How does a nanobody hold on to a surface that is both oily and charged? On TsaE, a bacterial protein involved in tRNA modification, our site lies where a strand runs beside a helix, with hydrophobic side chains among lysines and glutamates. A binder must cover the former while finding partners for the latter. Every structure and outcome here is a computer prediction, untested in the laboratory.

The target sequence: MEKVFKTESPEETQTLGEKLGKTLKSGDVIALIGDLGAGKTCLTQGIARGVGIARGEVVSSPSYILINEYNGKIPIYHIDLYRLETAAEIADLGLGEYMESDGVCIIEWAERMADGLPDTCIKIHITWEDENTRTFKIQHSIS

The starting nanobody: QVQLQESGGGLVQPGGSLRLSCAASGTLADILWLGWYRQAPGKERELVASIMGDDNTTYAESVEGRFTISRDNVKNTLYLQMNSLKPEDTAMYYCRDFNTGSWGQGTQVTVSS

The predicted pose of the binder on its target:
């Protein structure tokens, strides 16, 4: 079922992420969908904190290297598909290994995955409302 | 639409206690994430405490150990128990529904001798 949240600051977005991250377990996949600048990386910073990212790890967009791995209570795989445009390019990443792994997988620009997301994936649609306001629609994916 | 109404504020001496209530006029069961903010004169609103579901709580460092957030979905009410109150806790306190972004009208808490 879909749940909707509104935040009015980066701190609130990170708090939302932290609360969501506390509920995640090994094998969970989070698909982030939204326009550039909507808050995907900000939410990811919170999610990583909630999962238990190790002190000293720095969460930043992996748009250039495509996949970051962070250490913590369990591994955190942070994937950004922004620069990939074709199914072949995405298939070459071998994301199945990460999504079926011992950690949590967080995918920015996940709409580029098309049918590649698992049935149990948590989808989060992020809408930019204004400079300080974001809307988050959170739903489980069913295929 | 859910409407939020705070109550329980007042004047209290340092070290005292108050319990704030936020009554919701709608379907509280659909509101997963609720919180309390406060705003002192000339300051920005700051998050004091929030709760997602029944037990996923967050507190500002300045109030941790002294304040407790809780909710009663049967009574459609969010609570903030405030103990060991300090003059720095003086502010207008607001209930916030993070699902819709709604705010209450606020209740004044004044801590002074």
């Amino acid at each position: 079922m879909e749940k909707v949240f509104k935040t009015e600051s980066p701190e609130e977005t990170q708090t939302l992420g932290e609360k969501l991250g506390k509920t995640l377990k090994s094998g969970d996949v989070i698909a982030l969908i939204g326009d550039l600048g909507a808050g995907k990386t900000c939410l990811t910073q919170g999610i990583a904190r909630g999962v238990g990212i190790a002190r000293g790890e720095v969460v930043s967009s992996p748009s250039y290297i495509l996949i970051n791995e962070y250490n913590g209570k369990i591994p955190i795989y942070h994937i950004d598909l922004y620069r990939l445009e074709t199914a072949a390019e995405i298939a070459d990443l071998g994301l199945g290994e990460y999504m079926e792994s011992d950690g949590v997988c967080i995918i920015e620009w996940a709409e580029r995955m098309a049918d590649g997301l698992p049935d149990t994936c948590i989808k989060i649609h992020i809408t930019w409302e204004d400079e300080n306001t974001r809307t988050f629609k959170i739903q489980h994916s069913i295929s | 639409q859910v409407q939020l109404q705070e109550s329980g504020g007042g004047l209290v001496q340092p070290g005292g206690s108050l319990r704030l209530s936020c009554a919701a006029s709608g379907t509280l069961a659909d509101i997963l994430w609720l919180g309390w903010y406060r705003q002192a004169p000339g300051k920005e609103r700051e998050l004091v405490a929030s709760i997602m579901g029944d037990d996923n709580t967050t507190y500002a460092e300045s109030v941790e150990g002294r304040f407790t957030i809780s909710r009663d979905n049967v009574k459609n009410t969010l609570y903030l128990q405030m103990n060991s109150l300090k003059p720095e806790d003086t502010a207008m306190y607001y209930c916030r529904d993070f699902n819709t972004g709604s705010w209450g009208q606020g209740t004044q808490v004044t801590v002074s001798s």

Numbering is sequential along each chain, without an antibody scheme. Replacements are always in the nanobody, and we compare each trial with the baseline, the best design so far.

## Trial 1: positions 56 and 99

We begin with N56→G/N99→Y. In CDR2, N56 hydrogen-bonds to the target's helix at K19; in CDR3, N99 bonds to the backbone of target V4 and rests against F5. The modelled interface deteriorates sharply, leaving no reliable pose. Lost hydrogen bonds or added bulk could be responsible.

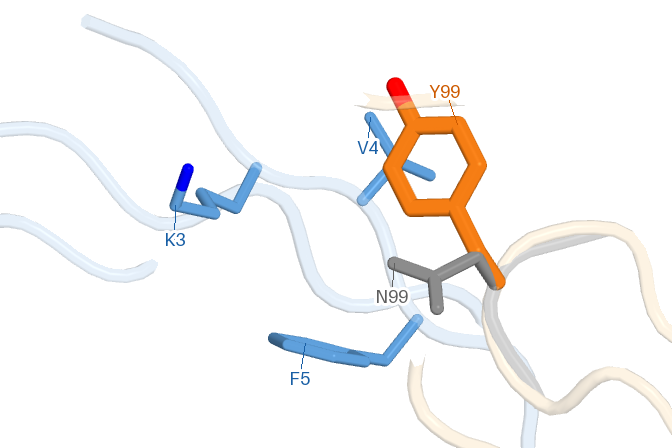
N99→Y overlaid on the earlier pose near target K3, V4 and F5, with the old side chain gray, the new one orange and target residues blue. These views use one predicted model apiece and draw its polar contacts as dashes; the text counts only contacts that most of the models share.

## Trial 2: positions 50 and 100

Next comes S50→G/T100→I. S50, in CDR2, hydrogen-bonds to target K19, while T100, in CDR3, only grazes K6. This scores far below the baseline, with no dependable placement. Glycine has no hydroxyl to offer the lysine, which may matter, though isoleucine could also contribute.

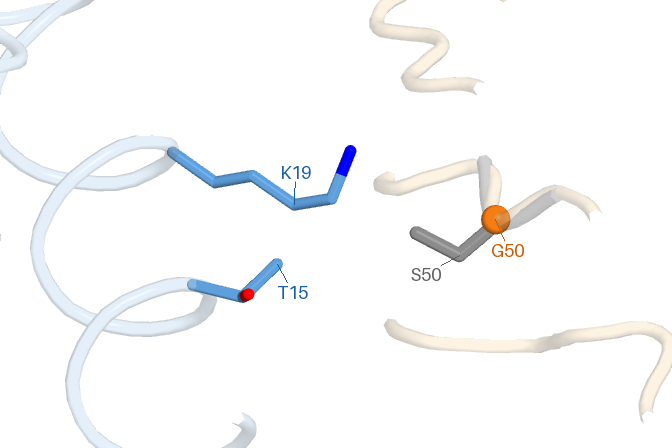
S50→G overlaid on the earlier pose, with target T15 and K19.

## Trial 3: positions 50 and 52

S50→P/M52→V alters that serine and a CDR2 methionine lying against target F5 and K19. The modelled interface deteriorates badly, and the pose is uncertain. Proline may distort the backbone, and valine lacks methionine's reach.

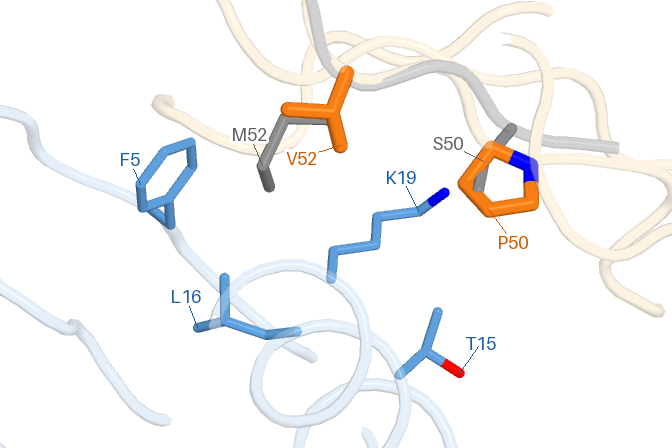
M52→V/S50→P overlaid on the earlier pose, with target F5, T15, L16 and K19.

## Trial 4: positions 50 and 96

S50→A/R96→Y pairs the serine with a CDR3 arginine, which forms salt bridges to target E8 and E12 and bonds to the K6 backbone. The variant scores far below the baseline and finds no convincing pose. Removing both a hydroxyl and a positive charge plausibly leaves charged target groups without partners.

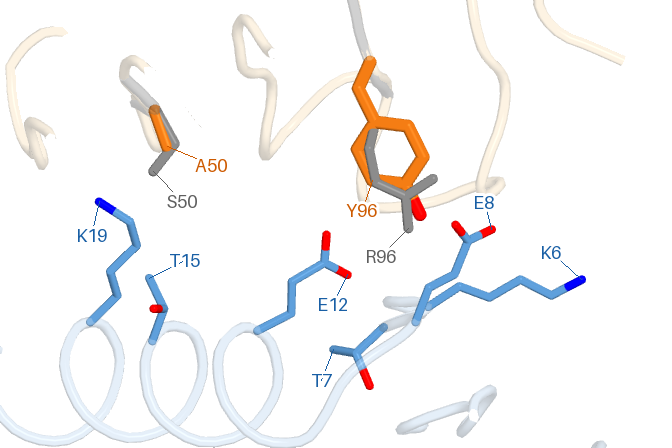
R96→Y/S50→A overlaid on the earlier pose, with target residues including E8, E12 and K19.

## Trial 5: positions 56 and 98

In N56→R/F98→H, the asparagine bonded to target K19 changes along with CDR3's F98, which lies against E12 and bonds backbone to backbone with K6. We see a large deterioration and no trustworthy pose. Arginine might be repelled by the target's K19 and K22, but histidine's part is unknown.

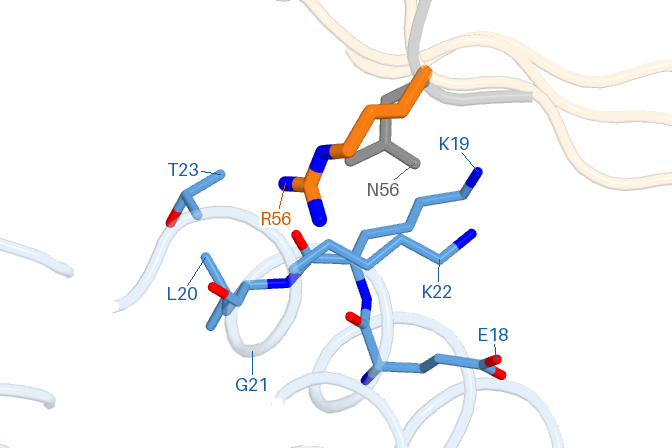
N56→R overlaid on the earlier pose, with target residues E18 through T23.

## Trial 6: positions 56 and 98

N56→H/F98→Y puts different side chains at those same contacts with target K19, K6 and E12. It scores far below the baseline, and its placement is unreliable. Histidine may be unable to reproduce asparagine's hydrogen bonds, although this pair cannot separate the two replacements.

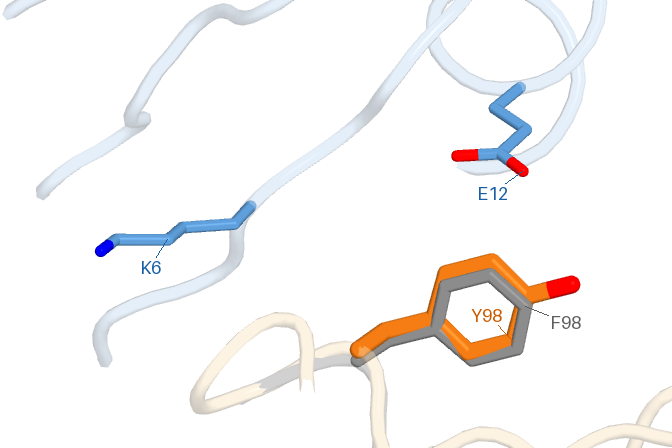
F98→Y, with target K6 and E12.

## Trial 7: positions 50 and 101

Now consider S50→P/G101→Y. The serine bonds to target K19, and G101, in CDR3, brushes K6 and E8. The modelled interface deteriorates steeply, without a settled pose. Proline again removes the hydroxyl, so we cannot single out the tyrosine.

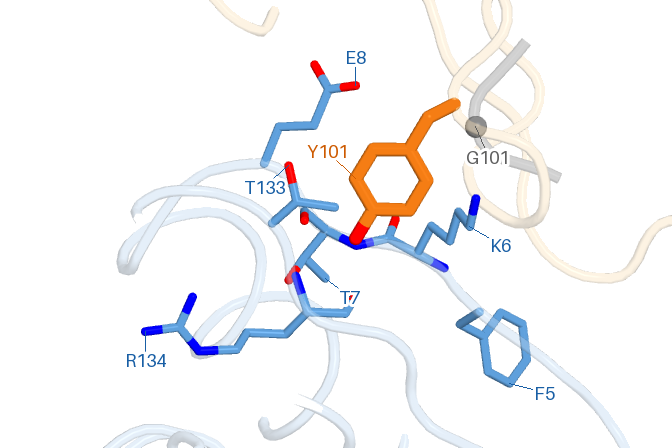
G101→Y overlaid on the earlier pose, with target residues including K6, E8 and T133.

## Trial 8: positions 32 and 96

L32→Y/R96→K changes a CDR1 leucine touching target F5 and the arginine paired with E8 and E12. This scores above the baseline, and we carry both replacements forward.

Y32 keeps the F5 contact and also reaches K3. K96 retains the salt bridges, though it gives up arginine's bond to the K6 backbone and its close packing against E8. A broader ring on the strand, with the charge preserved, may explain the gain, but neither replacement is tested alone.

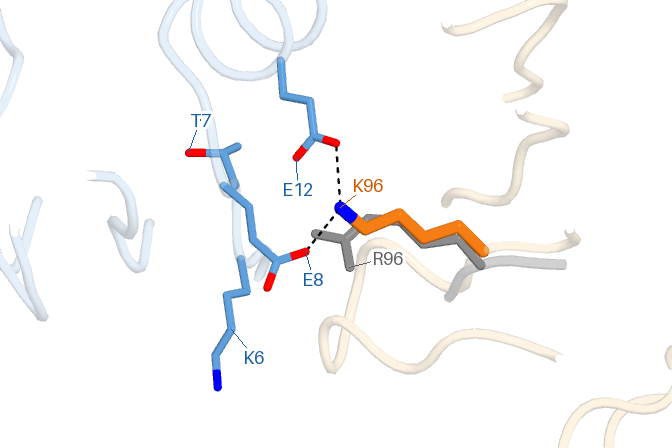
R96→K, with target K6, T7, E8 and E12.

## Trial 9: positions 32 and 50

Y32→R/S50→G replaces the tyrosine covering target K3 and F5, plus the serine, whose backbone now also bonds to K19. The result falls far below the baseline, with no credible pose. Arginine would bring like charge toward K3, while glycine again deletes the hydroxyl; either could hurt.

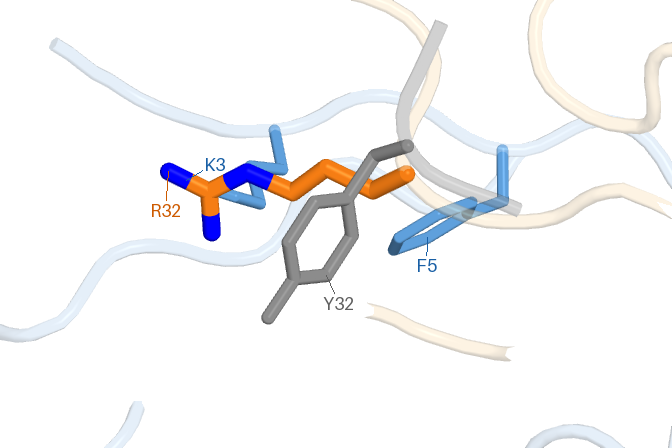
Y32→R overlaid on the earlier pose, with target K3 and F5.

## Trial 10: positions 99 and 101

With N99→S/G101→L, we change the asparagine contacting target V4 and F5 and the glycine just skimming E8. The modelled interface improves, and this becomes the baseline.

S99 loses the hydrogen bond to V4 and sits only lightly against the strand. L101 nestles against target K6 and E8, and the binder's T58 gains packing against K19. Charged side chains have hydrocarbon stems that leucine can cover, which may outweigh the lost bond, though serine could share the credit.

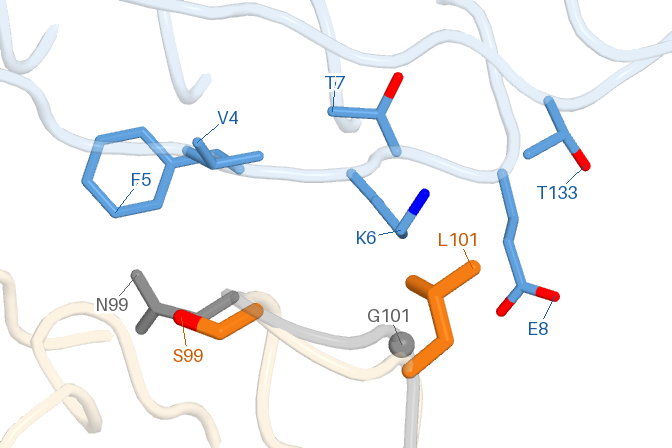
N99→S/G101→L, with target residues including V4, F5, K6 and E8.

## Trial 11: positions 50 and 96

S50→T/K96→P involves the serine bonded to target K19 and the lysine bridging E8 and E12. The modelled interface deteriorates severely, and no pose is well supported. Threonine keeps a hydroxyl but adds a branch; proline removes the charge and constrains the backbone. Either might disturb the fit.

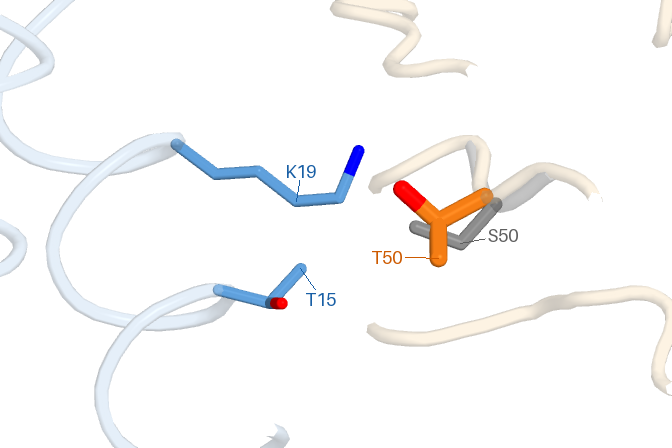
S50→T overlaid on the earlier pose, with target T15 and K19.

## Trial 12: positions 96 and 99

K96→Y/S99→W puts rings in place of that bridging lysine and the serine grazing target V4, F5 and K6. It scores far below the baseline, its position unresolved. Every uncharged replacement at 96 has accompanied a large decline, suggesting that the glutamates need a positive partner, although tryptophan may also crowd the strand.

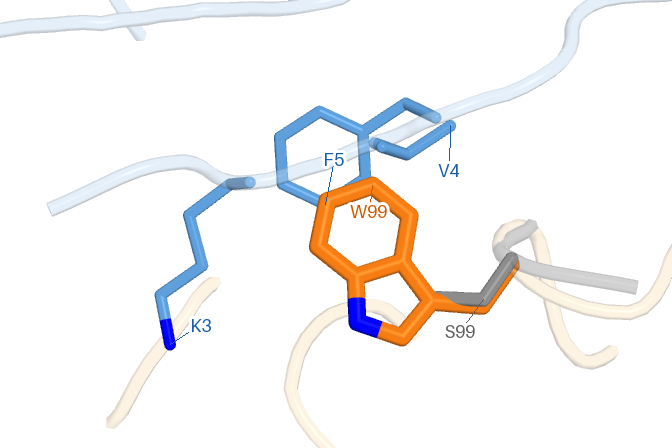
S99→W overlaid on the earlier pose, with target K3, V4 and F5.

## Trial 13: positions 57 and 98

Next is T57→F/F98→Y. The backbone of T57, in CDR2, bonds to target K22, and F98 contacts K6 and E12. The variant scores about level with the baseline, which we keep.

Both new residues preserve those contacts, although the binder's T58 stops packing against K19. Backbone bonds can survive a side-chain change, which probably explains the tolerance. This also casts suspicion on N56→H in trial 6, albeit in a different background.

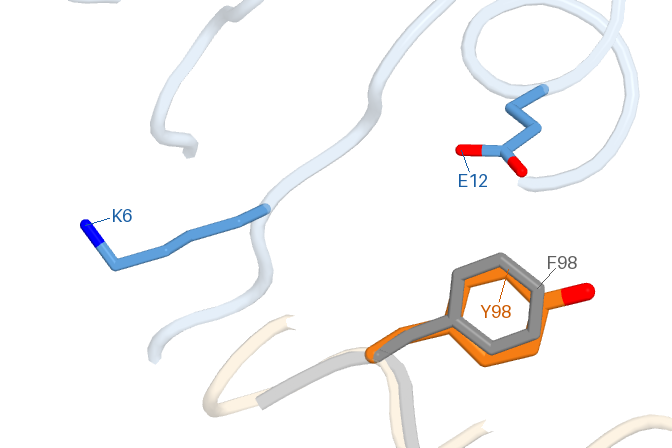
F98→Y, with target K6 and E12.

## Trial 14: positions 50 and 101

S50→H/L101→G exchanges the serine bonded to target K19 and the leucine lying over K6 and E8. The modelled interface deteriorates greatly.

H50 touches target T15 and K19 without the serine's hydrogen bonds, and G101 merely brushes K6. The binder also loses T57's bond to K22 and T58's packing against K19. Histidine may push CDR2 off the helix while glycine uncovers the strand.

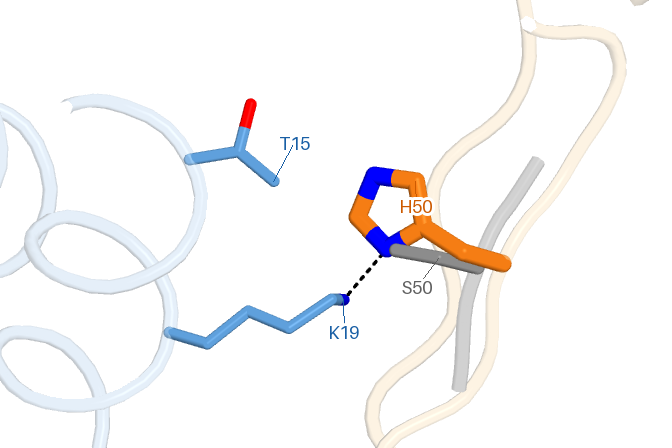
S50→H, with target T15 and K19.

## Trial 15: positions 58 and 101

T58→E/L101→G changes the CDR2 threonine that bonds to and leans on target K19, along with the leucine covering K6 and E8. This scores far below the baseline.

We might expect glutamate to pair with K19, but E58 instead lies against target T15, close to the negative E18. G101 makes no lasting contact. Repulsion and lost packing probably combine.

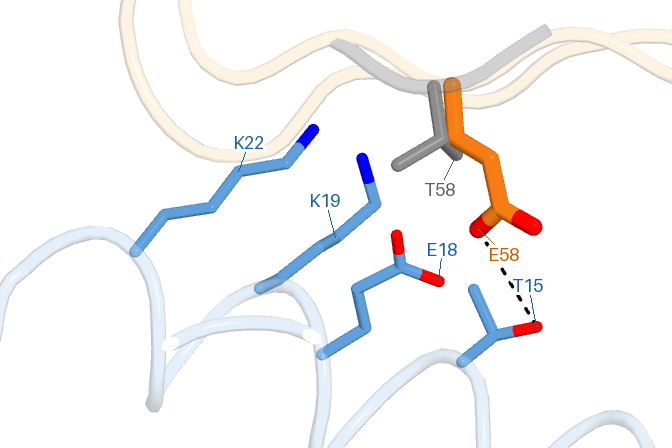
T58→E, with target T15, E18, K19 and K22.

## Trial 16: positions 32 and 101

Y32→W/L101→H replaces the tyrosine against target K3 and F5 and the leucine against K6 and E8. The modelled interface deteriorates heavily, and no clear pose emerges. Tryptophan may be too large, or histidine too polar and rigid; we have no contacts to decide between them.

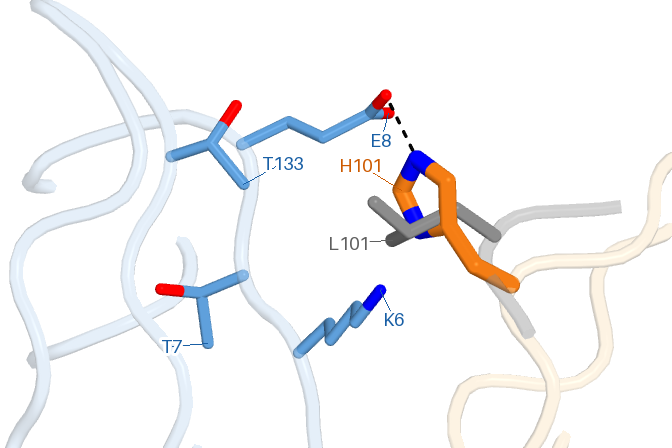
L101→H, with target K6, T7, E8 and T133.

## What this target asks of a binder

The best design comes from trial 10 and carries L32→Y/R96→K/N99→S/G101→L. It scores far above the start, with moderate confidence in its predicted interface.

Its sequence: QVQLQESGGGLVQPGGSLRLSCAASGTLADIYWLGWYRQAPGKERELVASIMGDDNTTYAESVEGRFTISRDNVKNTLYLQMNSLKPEDTAMYYCKDFSTLSWGQGTQVTVSS

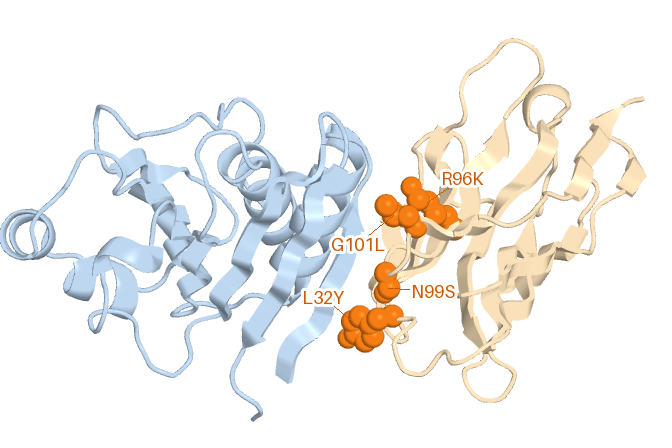
The final complex, with the target pale blue, the binder pale orange and side chains that differ from the start as orange spheres.

On the helix, the predictions favor compact, neutral hydrogen-bonding residues around target K19: the binder's S50, N56 and T58. Beside them, M52 and W33 cover target F5 and the stem of K19, and framework Y37 bonds to E12, although W33 and Y37 are never varied.

Along the strand and adjoining loop, they favor tyrosine at binder position 32, a small residue at 99, leucine at 101 and a positive charge at 96, facing target E8 and E12. Position 98 contributes a backbone bond and appears to accept phenylalanine or tyrosine.

Since every replacement comes in a pair, these preferences remain inferences. They argue against disturbing binder S50 or N56, neutralizing 96, putting a large ring at 99, or placing like charges near the target's lysines and E18.